Biochemist: The target is a CEBPZOS-like protein from Deuterostomia: MWGAEALWRFSKYLIAAEIAAFGGAYYVWHKMNISQDYRKHMHENHPYVLELFYRTAEMAQIKDARPNDYRAWGILGNADIDTNTKSS

The starting minibinder is: EEEEEEDEELEVVVETKAGATLALRAAAGSPRKLRRVKRAILRVLRRRGGSSLADFAADVLDEMIDSGSPDARSAALFILELIILLL

The two are predicted to dock like this:
């Protein structure tokens, strides 16, 4: 009877996928943690994920990442940038 | 028995995404509280059919929380927030 073996093999793929998802989430976090360029990419393409990274870092008392990145990217105070930029 | 009531109340709070997020924010500064919130979130996930993910996550997250590193705690919080989306 091969049903139990097929079920076991199918369960193995599901477990592997869950491990890969967990490892993938950690990998993305790690890349965001070490690379400002990667965070810039996430800011442009996946802003929700980057926002989650900043929020969780701030909860862990790592509060410098967001303002430093925003300053480096020219975003800080950008709500009125068009007003100031247009004048020049 | 009061300790058991606190754990049961925490599980009620984390049944919702909003409650789980608030509980994480409140516990982020204390490894003991964070482990307690993590346990409650994963127990709810197990009840909802996510038991294999919950099993794999539990030990790794404990090690990350117990490491004492702010980076590891940030990573644990990031992963827990993603798990909350599955609730």
């Amino acid at each position: 009877m091969w049903g139990a073996e097929a079920l076991w093999r199918f369960s193995k793929y599901l477990i592997a996928a869950e491990i890969a998802a967990f490892g993938g989430a950690y990998y993305v976090w790690h890349k965001m943690n070490i690379s400002q360029d990667y965070r810039k990419h996430m800011h442009e393409n996946h802003p929700y994920v980057l926002e989650l990274f900043y929020r969780t870092a701030e909860m862990a008392q790592i509060k410098d990442a967001r303002p430093n990145d925003y300053r480096a990217w020219g975003i800080l105070g950008n709500a009125d940038i068009d007003t100031n930029t247009k004048s020049s | 028995e009061e300790e058991e009531e606190e754990d049961e109340e925490l599980e009620v709070v984390v049944e919702t995404k909003a409650g789980a997020t608030l509980a994480l924010r409140a516990a982020a500064g204390s490894p003991r509280k964070l482990r307690r919130v993590k346990r409650a979130i994963l127990r709810v996930l197990r009840r909802r059919g996510g038991s294999s993910l919950a099993d794999f996550a539990a030990d790794v997250l404990d090690e990350m929380i117990d490491s004492g590193s702010p980076d590891a705690r940030s990573a644990a919080l990031f992963i827990l927030e993603l798990i909350i989306l599955l609730l």

Where do they meet?

Structural biologist: Binder helices 4 and 5, with a little of helix 2, cover a mostly hydrophobic, helical surface that includes the target's Phe22, Tyr26, Trp29, Leu52 and Met59. All structures and binding outcomes here are computed from models, not measured.

Biochemist: What about changing binder arginine 25 to lysine and aspartate 71 to asparagine?

Structural biologist: The mutant ranks about level with the starting design, which remains the current lead. On helix 2, lysine keeps the contact with target Met59 and no longer crowds the like-charged target Arg55. Position 71, on helix 5, only grazes the target either way.

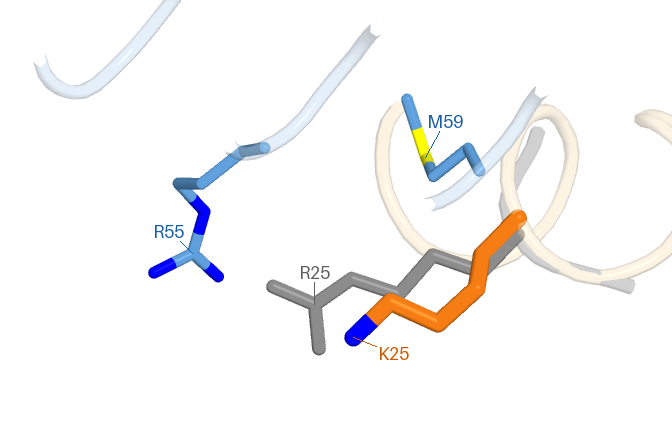
Arginine 25 to lysine by target Arg55 and Met59, with the old side chain gray, the new orange and target residues blue. The close-ups each come from a single predicted structure, whose polar contacts are dashed; only those that persist from model to model count as bonds in the text.

Biochemist: Proline 70 to tryptophan, alanine 75 to tryptophan and leucine 77 to glutamine?

Structural biologist: Binding is predicted to be far worse, and no reliable pose emerges. In helix 5 of the current lead, Ala75 fits against target Tyr26 and Trp29, and Leu77 against Thr56, Met59 and Ala60. Added bulk or polarity could spoil that fit.

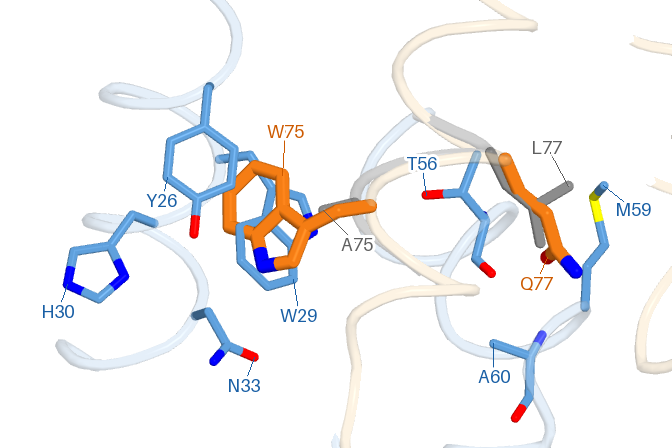
Alanine 75 to tryptophan and leucine 77 to glutamine, overlaid on the earlier pose near target Tyr26, Trp29 and Met59.

Biochemist: Valine 60 to isoleucine?

Structural biologist: The ranking hardly moves, so valine stays. Both branched side chains reach from helix 4 to target Phe22.

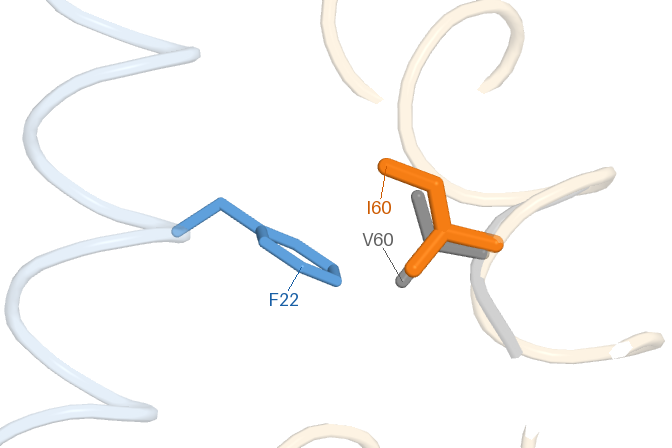
Valine 60 to isoleucine beside target Phe22.

Biochemist: Serine 74 to alanine, alanine 75 to glycine and isoleucine 79 to leucine?

Structural biologist: This mutant outperforms in silico and becomes the current lead. Ala74 trades a hydrogen bond to target Ala57's backbone for nonpolar contact, Gly75 scarcely meets target Trp29, and Leu79 adds target Ala25 to its Phe22 and Tyr26 contacts. Binder Val60 gains target Tyr26 and binder Met64 gains Trp29, although hydrogen bonds to target Glu18 disappear. Smaller side chains may let the helices settle closer, but the changes come together.

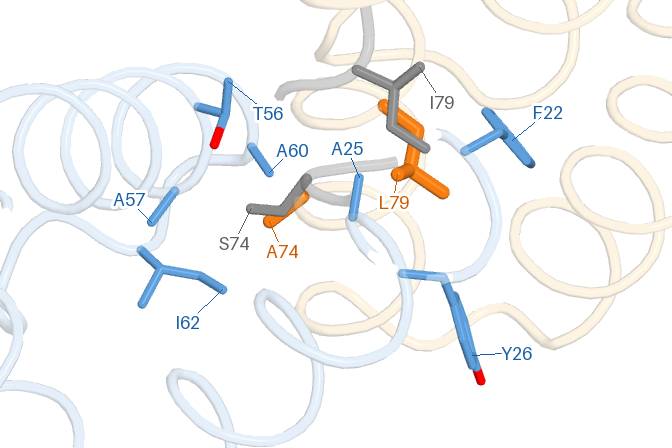
Serine 74 to alanine and isoleucine 79 to leucine near target Phe22, Ala25, Tyr26 and Ala57.

Biochemist: And leucine 79 back to isoleucine?

Structural biologist: That ranks lower, so leucine stays. The target Ala25 contact goes, as do those of binder Val60 with Tyr26, Met64 with Trp29 and Ile83 with Phe22. The residues are isomers, so shape presumably matters: leucine branches farther from the backbone.

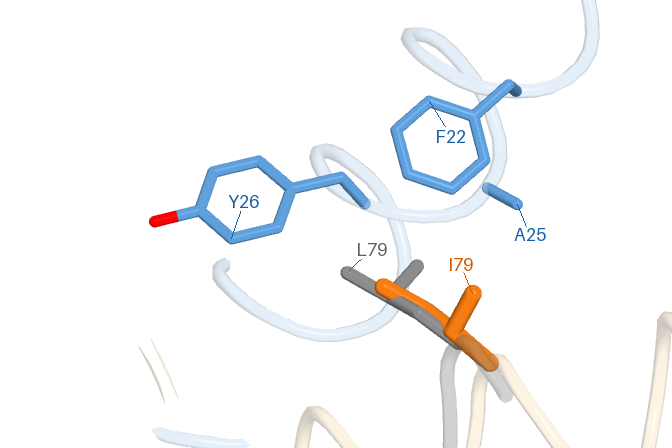
Leucine 79 to isoleucine beside target Phe22, Ala25 and Tyr26.

Biochemist: Glutamate 81 to lysine?

Structural biologist: It is expected to reduce affinity sharply, and the pose becomes uncertain. Glu81, on helix 5, rests against target Leu52 near Arg55, which would plausibly repel a lysine.

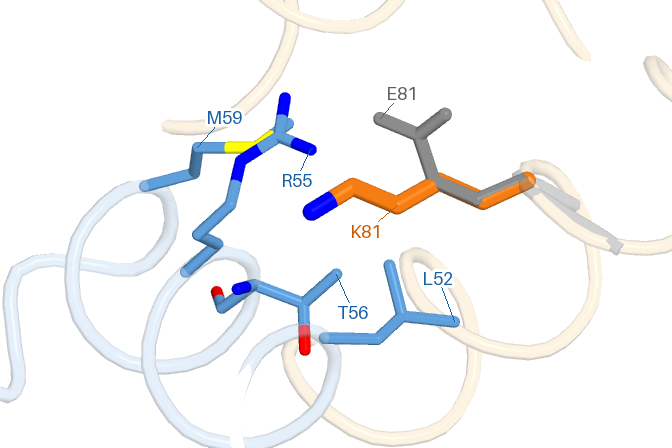
Glutamate 81 to lysine, overlaid on the earlier pose near target Leu52 and Arg55.

Biochemist: Phenylalanine 56 to leucine, leucine 77 to asparagine and phenylalanine 78 to tyrosine?

Structural biologist: The predicted effect is strongly negative, with no dependable pose. Binder Phe56 covers target Ile19 and Phe22, while Phe78 nestles among target Trp29, Met32, Val49, Leu52, Phe53 and Thr56. Burying a hydroxyl there could be costly, but so could shrinking Phe56 or making Leu77 polar.

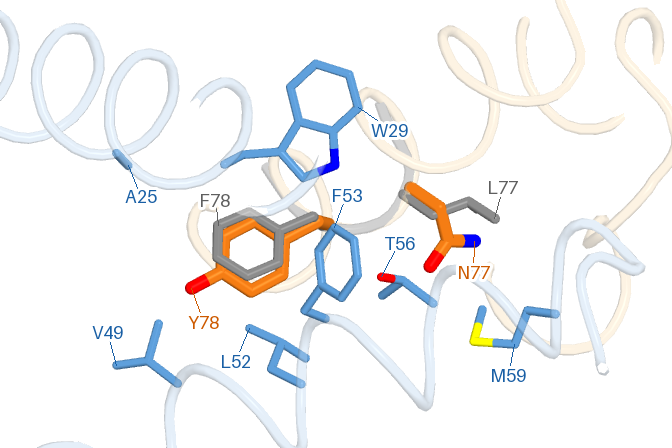
Phenylalanine 78 to tyrosine and leucine 77 to asparagine, overlaid on the earlier pose near target Trp29, Phe53 and Thr56.

Biochemist: Leucine 61 to histidine and proline 70 to glutamate?

Structural biologist: The mutant ranks far lower and cannot be placed reliably. Binder Leu61 only brushes target Phe22, while Pro70 lies against target Ile62. A charge may suit that nonpolar neighbour poorly, or either change may disturb the binder's fold.

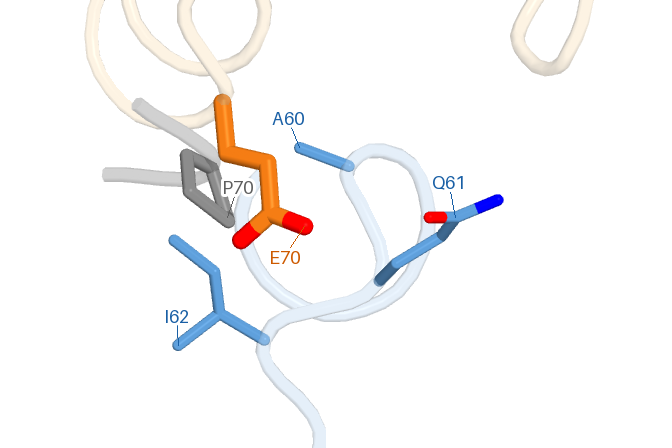
Proline 70 to glutamate near target Ala60, Gln61 and Ile62.

Biochemist: Glutamate 5 to leucine and aspartate 71 to asparagine?

Structural biologist: This pair is predicted to bind better and becomes the current lead. Position 5, in a loop, makes no lasting target contact, while position 71 shifts from target Asn33 to Ile62. Asn71 also appears in the earlier mutant that ranks level, so the contacts leave the gain unexplained.

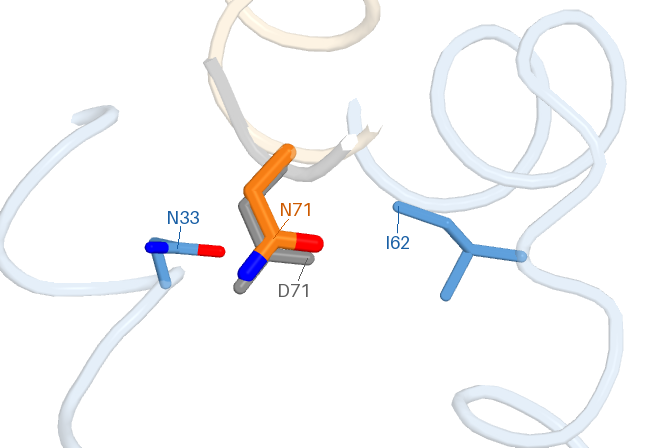
Aspartate 71 to asparagine near target Asn33 and Ile62.

Biochemist: Glycine 50 to arginine?

Structural biologist: That is expected to enhance affinity, and it joins the current lead. The loop glycine has no stable contact, whereas arginine lies along target Glu18 and forms a salt bridge with it. This new charge pairing probably explains the gain.

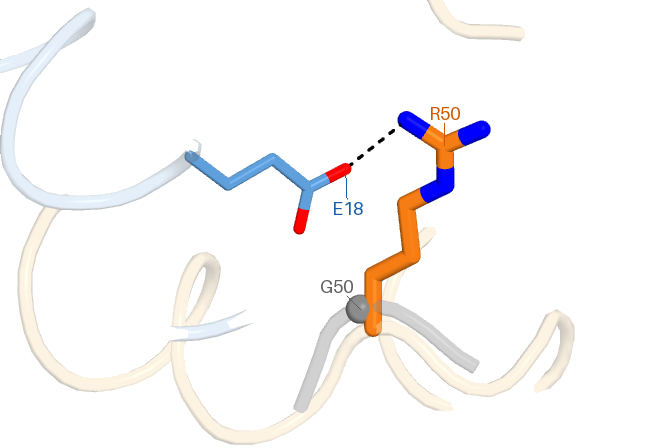
Glycine 50 to arginine beside target Glu18.

Biochemist: Leucine 24 to arginine, arginine 25 to leucine and leucine 82 to tyrosine?

Structural biologist: The mutant underperforms in silico. Removing Arg25 ends a like-charge encounter with target Arg55, but helix 2 loses its hold on target Met59. Tyr82, on helix 5, leaves target Leu52 for Ala21, Phe22 and Ala25. Those new contacts apparently fail to offset the losses.

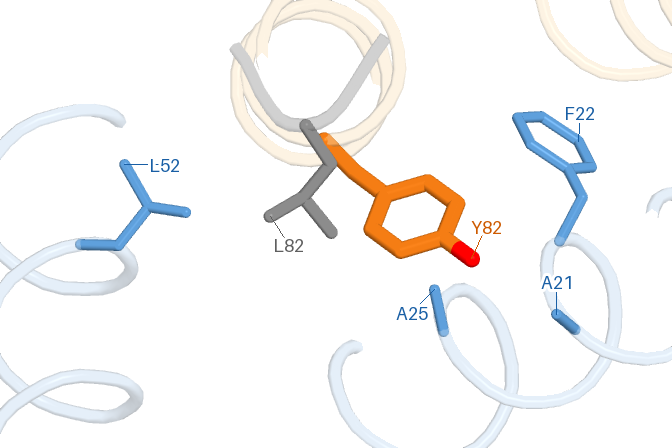
Leucine 82 to tyrosine near target Ala21, Phe22, Ala25 and Leu52.

Biochemist: Lysine 38 to methionine?

Structural biologist: The prediction is essentially unchanged, so lysine stays. Neither side chain engages the target from this spot on helix 3.

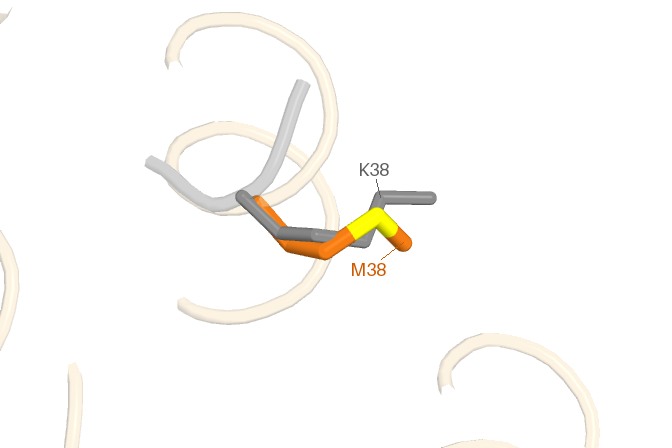
Lysine 38 to methionine, with no target residue close enough to draw.

Biochemist: Methionine 64 to phenylalanine, asparagine 71 to leucine and phenylalanine 78 to methionine?

Structural biologist: Predicted binding is much worse, without a trustworthy pose. Methionine may fill the pocket around binder Phe78 less well, and a rigid ring at 64 may crowd target Tyr26 and Trp29. No single change can be blamed.

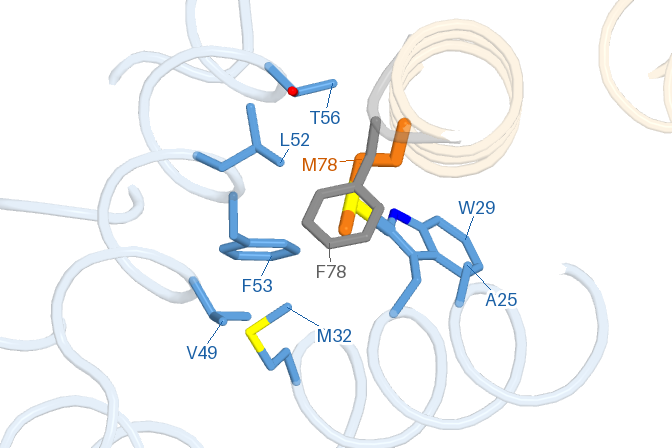
Phenylalanine 78 to methionine among target Trp29, Met32, Leu52 and Phe53.

Biochemist: Methionine 64 to threonine?

Structural biologist: It ranks below the current lead. Methionine extends from helix 4 to target Tyr26 and Trp29, whereas threonine just skims Tyr26, and binder Phe78 also loses target Val49. Threonine seems too short for these rings.

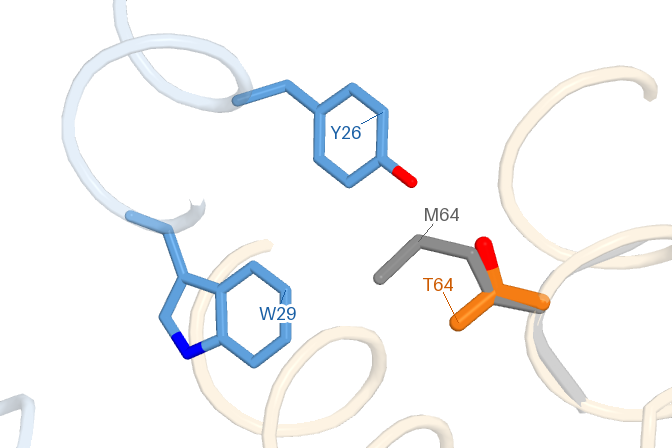
Methionine 64 to threonine beside target Tyr26 and Trp29.

Biochemist: Leucine 53 to tryptophan, leucine 61 to valine and leucine 77 to isoleucine?

Structural biologist: The predicted effect is heavily negative. Yet each position keeps its target partners, including Glu18 and Phe22 for Trp53 on helix 4, so the contacts don't explain the drop.

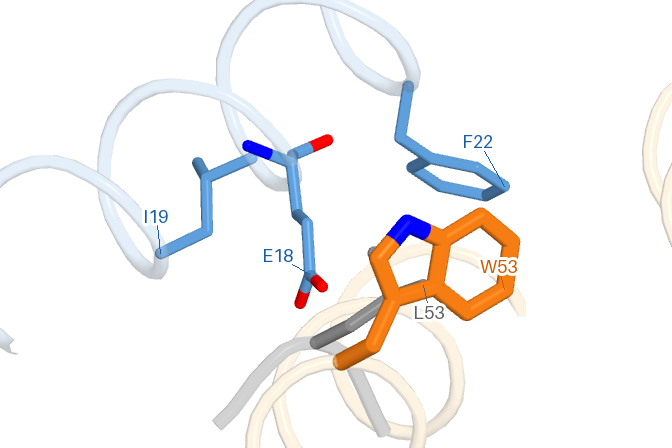
Leucine 53 to tryptophan near target Glu18, Ile19 and Phe22.

Biochemist: Leucine 53 to tryptophan, methionine 64 to tryptophan and asparagine 71 to histidine?

Structural biologist: This mutant ranks far lower. Both tryptophans keep their positions' partners and His71 adds a hydrogen bond to target Asn33, but binder Phe56 loses target Ile19. Excess bulk may be responsible, though Trp53 never appears alone.

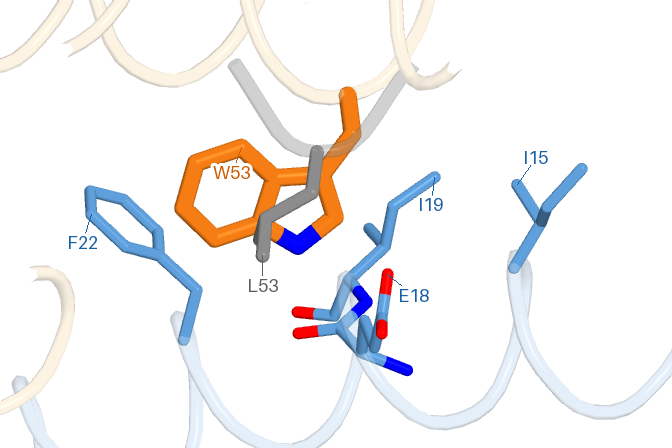
Leucine 53 to tryptophan near target Ile15, Glu18, Ile19 and Phe22.

Biochemist: Which design is best overall?

Structural biologist: The one carrying Leu5, Arg50, Asn71, Ala74, Gly75 and Leu79, which ranks far above the start and has a confidently modelled interface: EEEELEDEELEVVVETKAGATLALRAAAGSPRKLRRVKRAILRVLRRRGRSSLADFAADVLDEMIDSGSPNARAGALFLLELIILLL

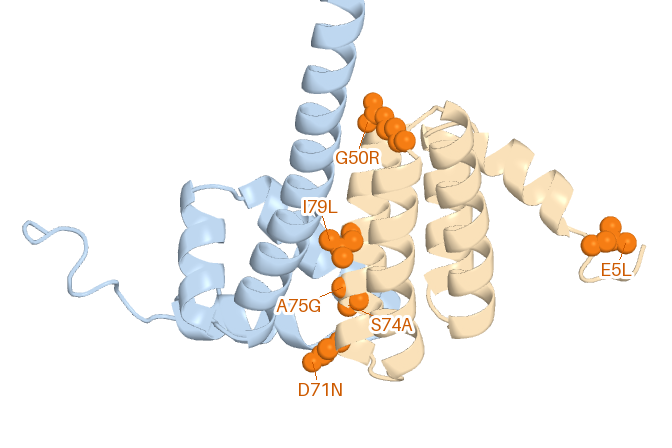
The final complex, with the target pale blue, the binder pale orange and side chains that differ from the start as orange spheres.

Biochemist: What does this target want from a binder?

Structural biologist: The predictions favor a closely fitted hydrophobic core on binder helices 4 and 5. Phe78 fills the pocket by target Trp29 and Phe53, Leu53, Phe56 and Val60 cover target Phe22, and Leu77 meets target Thr56 and Met59. Single changes support leucine at 79 and the long, flexible methionine at 64. At the edges, they favor complementary charges, with binder Arg50 bridging to target Glu18 and binder Glu81 to target Arg55.

The predictions argue against lysine at 81, isoleucine at 79 and threonine at 64. Less certainly, since these changes come in groups, they favor small residues at 74 and 75 and disfavor tryptophan at 53, polar residues at 77 and replacing Pro70 or Phe78.